# Tuning a minibinder against a carboxymuconolactone decarboxylase family protein

The surface this binder covers is mostly helical, with aromatic and aliphatic side chains lying among several arginines, and a loop that carries a proline and a tryptophan. It belongs to a carboxymuconolactone decarboxylase family protein from Alloalcanivorax xenomutans. Nothing here comes from an assay: every structure and every change in binding is a model's prediction.

Target sequence: MPRVFSLIHRNPRLFWGWLCFASRLMPWGRLPAPVREKIILRVAWNCRSRYEWAQHLEIALRIGVRDDEIVATTLFEDSIEVEHDRLLMRACDQLLQCKLIDETTWEALSRSYSDKEMIELVMLTGHYEMIAGVLINSGIEVEPAIEDVIQAFFRRLS

Starting binder, 73 residues: MTTKERIKDFVEKAINGEIEKSLNPEEQLKKIFTEEEIEELYKYVRDDNLGKELGGNYTLEDGKSAVWTLLYF

Backbone model:
């Protein structure tokens, strides 16, 4: 069960404003759910937010993202075999490191995504970087049921 | 409990992570509420949460979006 809602709701005005915004990114975003979850997993991995990563591991699995696709979000860019996923992860890394997606990467992604979706990609990445900061600084711990999901996932990879 | 009390209680539980997550919030809601009560739930979130906390005008779809987001996660 996610604790981030109860955490942020300690400031109800901020919570409801945030929820209204965040709902446009997920679940009501235009980006396909697997694309969205791969982006969030990459953000959580780069930010070292165990809580954010764990929650989105469970969500990714629940919506049908495969174990190999999830593993790909943890690889160095050059080791990602599927070109589309490689481009997505490159864009995430560029946003996190320097806030600028290079022209070649942007143009390649723009062949698959509309202007609305590209805006959503950038905002989703920054939003989950911001949420990673909230989670890390709160000291929030992963719930036992989600810990079981993590253990099962890594056991499957052995 | 009155319908309004049930709705308020449901929203509080959803915020506190006491409601089971769902990939299909609409089907989940239909197990708990009538279609009329679901519309009242969306209006409650629209008016007594979004509207009250933020000011301004919100649509029924805004209330629905917020509820579905609480249930998805």
């Amino acid at each position: 069960m996610p604790r981030v809602f109860s955490l942020i709701h300690r400031n109800p005005r901020l919570f409801w404003g945030w929820l209204c915004f965040a709902s446009r990114l997920m679940p009501w975003g235009r980006l396909p759910a697997p694309v969205r979850e791969k982006i969030i997993l990459r953000v959580a991995w780069n930010c070292r937010s165990r809580y954010e990563w764990a929650q989105h591991l469970e969500i990714a699995l629940r919506i049908g993202v495969r174990d190999d696709e999830i593993v790909a979000t943890t690889l160095f860019e050059d080791s990602i075999e599927v070109e589309h996923d490689r481009l997505l992860m490159r864009a995430c890394d560029q946003l996190l490191q320097c806030k600028l997606i290079d022209e070649t990467t942007w143009e390649a992604l723009s062949r698959s995504y509309s202007d609305k979706e590209m805006i959503e990609l950038v905002m989703l990445t920054g939003h989950y970087e911001m949420i990673a900061g909230v989670l890390i600084n709160s000291g929030i711990e992963v719930e036992p049921a989600i810990e079981d999901v993590i253990q099962a996932f890594f056991r499957r990879l052995s | 409990m009155t319908t309004k009390e049930r709705i308020k209680d449901f929203v509080e539980k959803a915020i506190n992570g006491e409601i089971e997550k769902s990939l299909n919030p609409e089907e989940q809601l239909k197990k708990i509420f009538t279609e009329e009560e679901i519309e009242e739930l969306y209006k409650y979130v629209r008016d007594d949460n979004l509207g009250k906390e933020l000011g301004g005008n919100y649509t029924l779809e805004d209330g629905k979006s917020a509820v579905w987001t609480l249930l998805y996660f």

At the outset, the binder's helices 1 and 3 gather around target W16. Its helix 4 and final residue run across target F5, L19 and the loop from M26 to W28, while binder K21 and L23 lie by target R62. Each variant is built from the best design so far, the incumbent, and compared with it.

## L to R at position 54

The predicted bottom line on L to R at position 54 is poorer binding. The binder's leucine, in helix 3, packs against target R13, W16 and G17. Arginine gives up that packing and brings a positive charge close to target R13, while binder E53 loses touch with target P12 and W16. Repulsion and lost packing probably outweigh new contacts with target L19 and C20. The leucine stays.

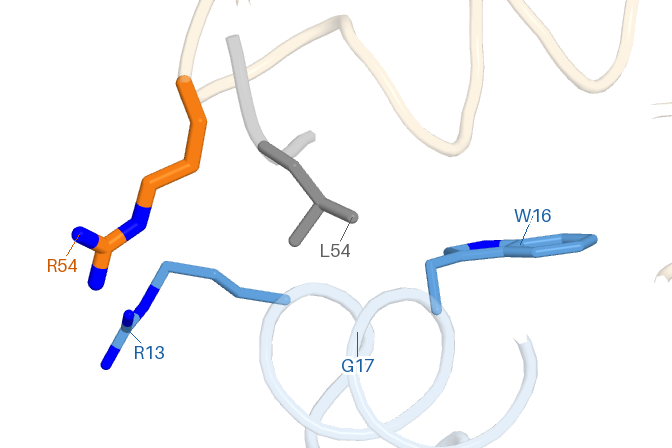
L to R at position 54 beside target R13, W16 and G17, with the old side chain gray, the new one orange and target residues blue. Dashes in these pictures mark polar contacts in a single prediction; some don't hold up in repeat predictions, and the text doesn't count them.

## L to A at position 50

Set against the incumbent, the variant with L to A at position 50 is predicted to bind worse. Both side chains touch target W16 from helix 3, but alanine offers only a methyl group to the broad indole ring. Binder V11 also slips off target W16, and binder T69 off target P27. The smaller residue plausibly leaves the interface looser, and it is not kept.

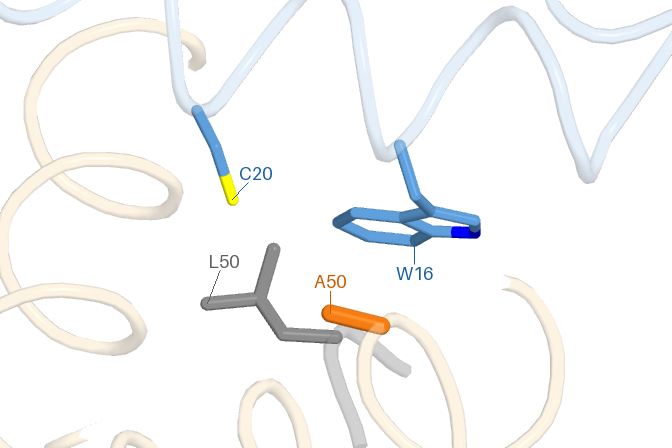
L to A at position 50, with target W16 and C20.

## S to E at position 65

Built with S to E at position 65, the variant is expected to be the stronger binder. The serine in helix 4 rests against target W28. Glutamate keeps that contact and has the length and negative charge to form a salt bridge with target R24. Binder T69 also gains a hydrogen bond to target W28, so either new interaction could account for the benefit. This variant becomes the incumbent.

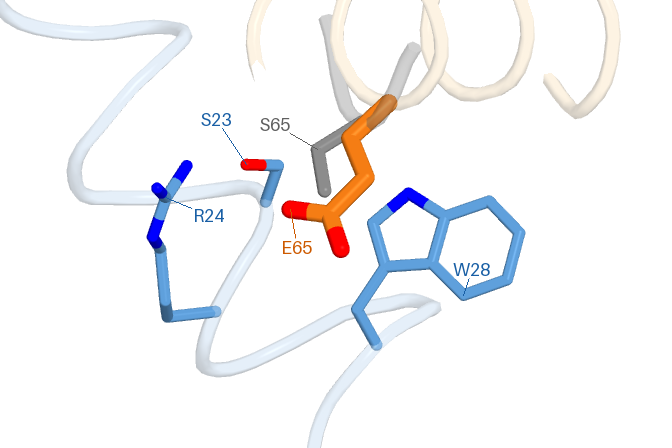
S to E at position 65, with target S23, R24 and W28.

## E to P at position 35

The binder bearing E to P at position 35 is predicted to hold the target about as well as the incumbent. Neither residue at this helix 3 position makes steady contact with the target, which likely explains the tolerance. A new backbone hydrogen bond between binder F73 and target R3 brings no evident advantage, and the incumbent stands.

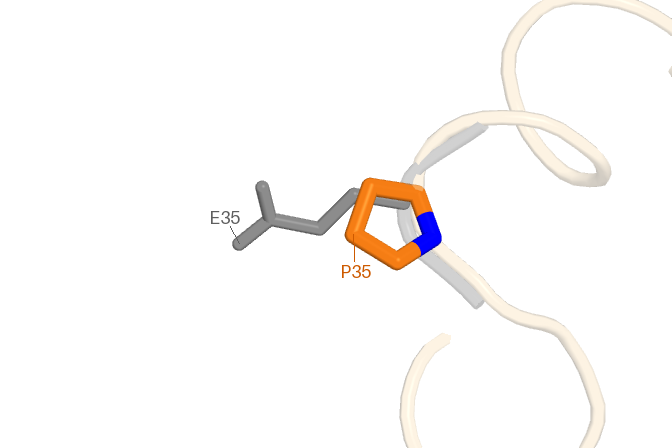
E to P at position 35, with no target residue near enough to be drawn.

## E to Y at position 53 and W to Y at position 68

Modeling suggests that, with E to Y at position 53 and W to Y at position 68, the binder retains its affinity. Binder Y53 covers target P12, R13 and W16 as the glutamate does, and binder Y68 replaces one aromatic ring against target W28 with another. The salt bridge from binder D62 to target R24 disappears, as does binder F73's contact with target I59. Both positions may be forgiving, although opposite effects could be cancelling. Neither substitution is adopted.

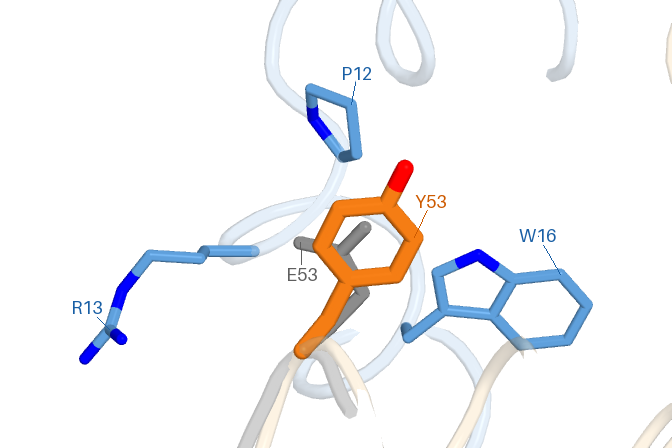
E to Y at position 53, with target P12, R13 and W16.

## I to W at position 15

For I to W at position 15, the prediction comes down to poorer binding. The isoleucine in helix 1 nestles among target F5, H9, F15 and W16, and its backbone hydrogen-bonds to that of target S6. Tryptophan preserves all of this except the contact with target F5. A bulky, flat ring may fit this aromatic hollow less closely than a compact branched chain does. Isoleucine remains.

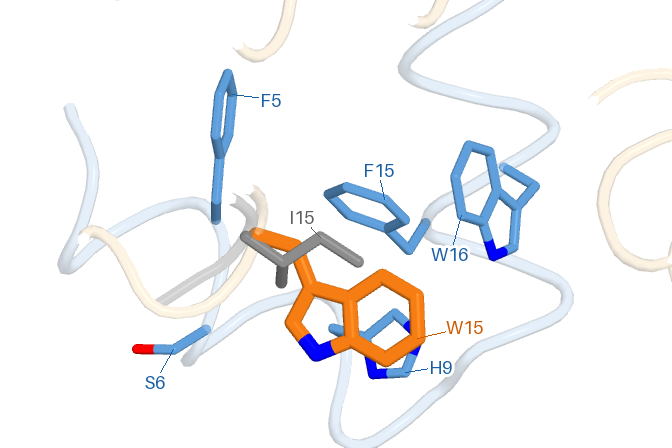
I to W at position 15, with target F5, S6, H9, F15 and W16.

## L to W at position 50 and A to F at position 66

When L to W at position 50 is combined with A to F at position 66, predicted binding is judged far worse. In the incumbent, binder L50 lies on target W16, and binder A66 only grazes target W16 and L19. The variant cannot be placed reliably on the target, so its contacts are unknown. Two large rings may overcrowd this region, but neither can be blamed individually. Both are discarded.

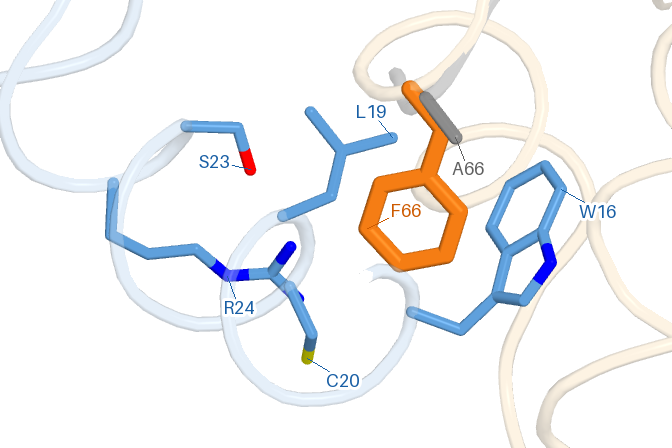
A to F at position 66, with target W16, L19, C20, S23 and R24.

## V to A at position 45 and Y to S at position 72

The variant with V to A at position 45 and Y to S at position 72 is expected to be much the weaker binder. Shortening the valine removes its packing against target W16. The tyrosine lies on target M26 and P27, hydrogen-bonds to target R36 and makes a backbone hydrogen bond with target R62; serine keeps only the contact with P27. Position 72 loses more, but either truncation could matter. The incumbent is unchanged.

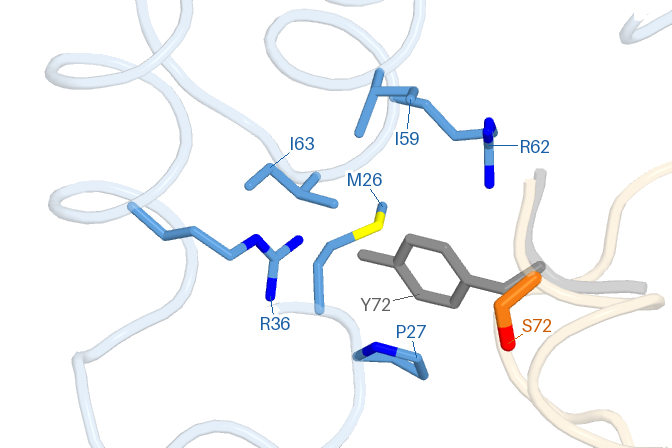
Y to S at position 72, with target M26, P27, R36, I59, R62 and I63.

## N to L at position 49

With N to L at position 49, the binder is predicted to grip the target about as firmly as the incumbent. Asparagine and leucine both pack against target W16 from helix 3, so a more hydrophobic side chain seems to add little here. Binder E65 loses its salt bridge to target R24, which may offset a small gain or simply matter little. Asparagine is retained.

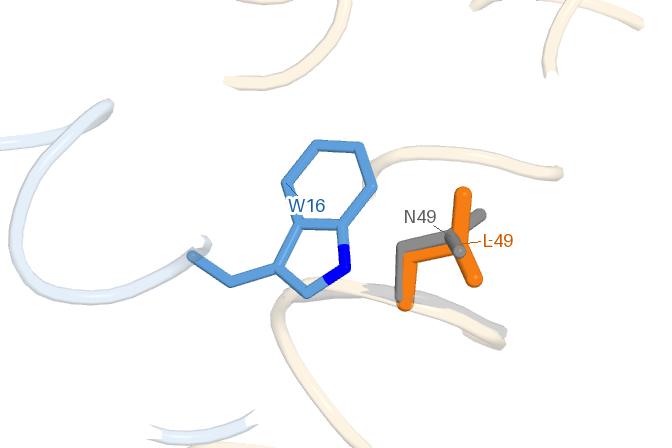
N to L at position 49, with target W16.

## L to F at position 23 and L to G at position 70

Modeling indicates that L to F at position 23, together with L to G at position 70, costs the binder a great deal of affinity. Binder L23 sits in a loop against target R62 and I63, and binder L70 packs from helix 4 onto target F5 and L19. No trustworthy bound arrangement emerges for the variant. Glycine removes a hydrophobic side chain and tends to destabilize helices, making it a natural suspect, though the phenylalanine may contribute. Both leucines stay.

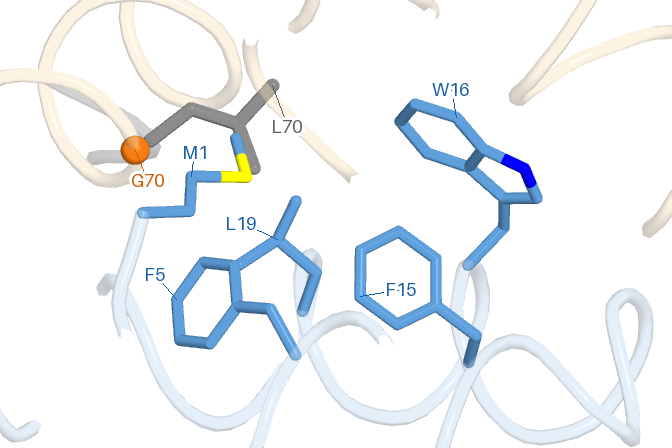
L to G at position 70, with target M1, F5, F15, W16 and L19.

## L to M at position 50 and L to T at position 54

The computed verdict on L to M at position 50 with L to T at position 54 is improved binding. Flexible methionine keeps the leucine's contact with target W16 and extends to target C20. Threonine stays on target W16 while withdrawing from R13 and G17. Elsewhere, binder Y58 meets target C20 and binder P25 meets target W28, although binder E53 leaves target R13 and the E65 salt bridge lapses.

The pair may let helix 3 settle more comfortably, but the credit cannot be divided between them. Both enter the incumbent.

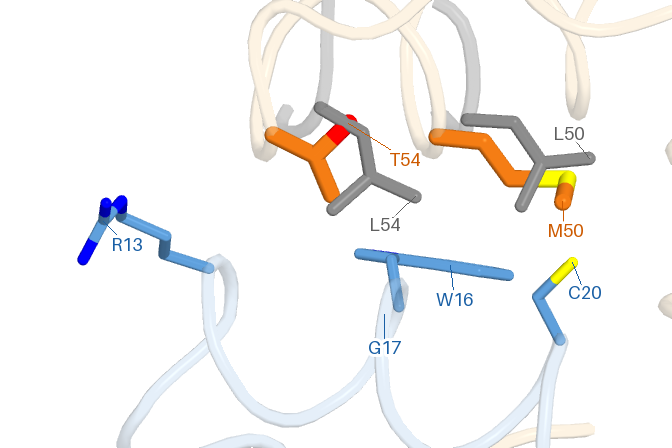
L to M at position 50 and L to T at position 54, with target R13, W16, G17 and C20.

## P to A at position 25

Compared with the incumbent, the variant carrying P to A at position 25 is judged equivalent in predicted binding. The proline in helix 2 touches target W28, whereas alanine makes no lasting contact. That touch appears dispensable, perhaps because helix 4 already covers the same ring. Proline is left in place.

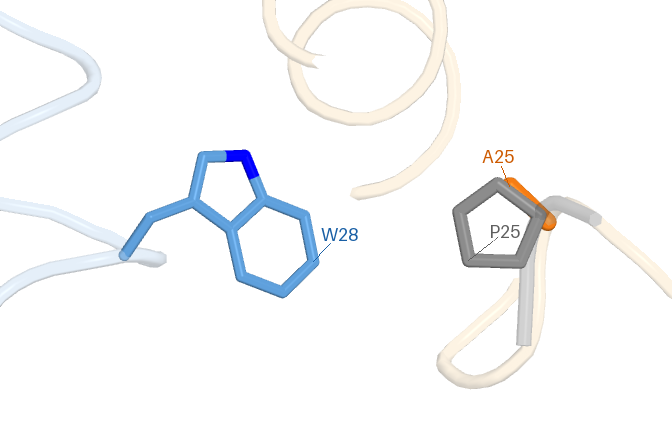
P to A at position 25, with target W28.

## Y to K at position 72

Introducing Y to K at position 72 yields what is expected to be a far weaker binder. Lysine keeps the contact with target P27 and the backbone hydrogen bond with target R62, but loses the tyrosine's packing on target M26 and hydrogen bond to target R36. It also brings positive charge toward those arginines. Binder E65 regains its salt bridge, to no avail.

Serine at this position forfeits the same M26 and R36 interactions, which suggests that the tyrosine's ring and hydroxyl are hard to replace. Tyrosine stays.

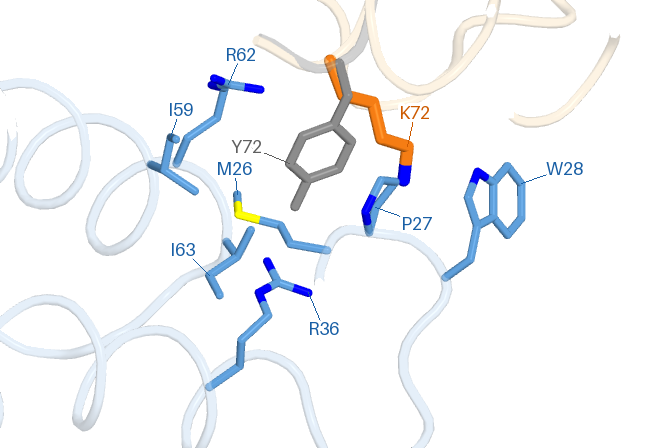
Y to K at position 72, with target M26, P27, W28, R36, I59, R62 and I63.

## F to V at position 73

The binder ending in F to V at position 73 is predicted to stick better than the incumbent. The terminal phenylalanine touches target P2, F5, M26 and I59, while valine touches only F5 and M26. Binder K21 gains a hydrogen bond to target Q55. The contacts alone do not readily explain the gain, though a smaller hydrophobic residue may let this end seat more easily. Valine is carried forward.

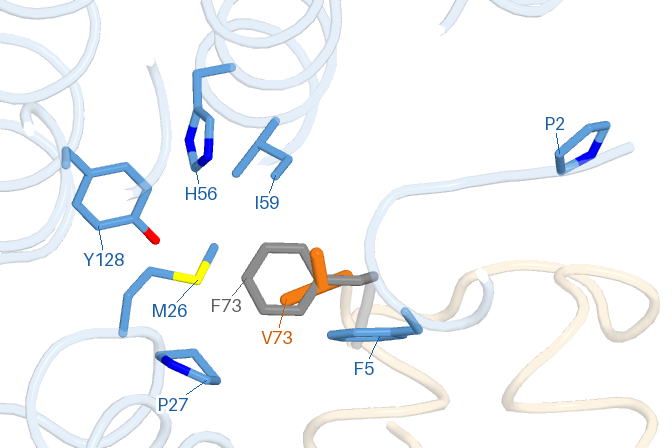
F to V at position 73, with target P2, F5, M26 and I59 among the surrounding residues.

## A to L at position 66 and T to E at position 69

Modeling suggests a steep loss of affinity upon A to L at position 66 with T to E at position 69. Where alanine just brushes target L19, leucine presses on target W16, L19 and C20, and binder M50 loses its contact with W16. Glutamate keeps the threonine's packing on target L19, S23 and P27 but not its hydrogen bond to target W28. Crowding, the missing bond or a charge in largely nonpolar surroundings could each be responsible. Neither substitution is kept.

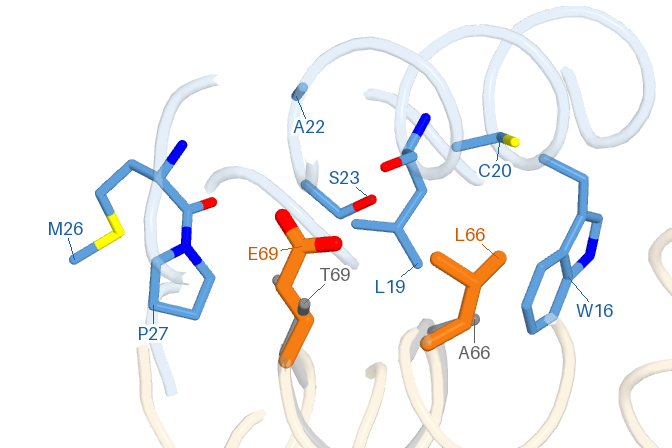
A to L at position 66 and T to E at position 69, with target W16, L19, C20, S23 and P27 among those drawn.

## L to K at position 23 and V to F at position 73

The predicted result of L to K at position 23 with V to F at position 73 is much poorer binding. Lysine lies against target R62 as leucine does, but sets like charges side by side. Phenylalanine adds target H56 and I59 to the valine's contacts with target F5 and M26. Restoring it undoes an earlier gain, and the greater size of this loss suggests that lysine adds a penalty of its own. The incumbent holds.

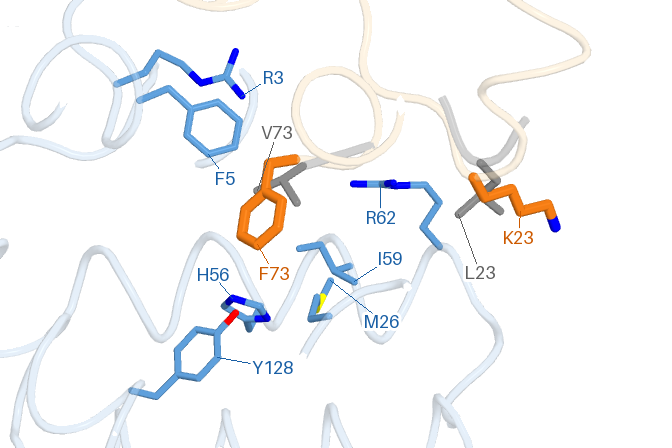
L to K at position 23 and V to F at position 73, with target F5, M26, H56, I59 and R62 among those drawn.

## The resulting design

The best design overall carries L to M at position 50, L to T at position 54, S to E at position 65 and F to V at position 73. It is predicted to bind far better than the starting binder, and its interface is modeled with confidence.

Final sequence: MTTKERIKDFVEKAINGEIEKSLNPEEQLKKIFTEEEIEELYKYVRDDNMGKETGGNYTLEDGKEAVWTLLYV

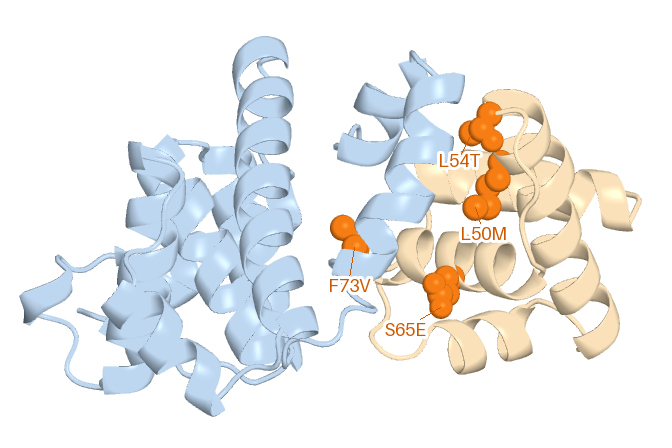
The whole final complex, with the target pale blue, the binder pale orange and side chains that differ from the start shown as orange spheres.

## What this target wants from a binder

Around target W16, the predictions favor close packing by moderately sized side chains: isoleucine at binder position 15, and methionine at 50 paired with threonine at 54, supported by V11 and V45. Along helix 4, they favor glutamate at 65 near target R24 and W28, and tyrosine at 72 against target M26 and P27, followed by a compact valine at 73. Alanine at 66, threonine at 69 and leucine at 23 and 70 are worth keeping, though the evidence for each comes from paired substitutions. Binder positions 25, 35, 49, 53 and 68 appear more tolerant.

The predictions argue against new positive charges near target R13, R36 or R62, against added bulk at binder positions 15 and 66, and against cutting position 50 back to alanine. Throughout, they favor a good fit over simply touching more of the target.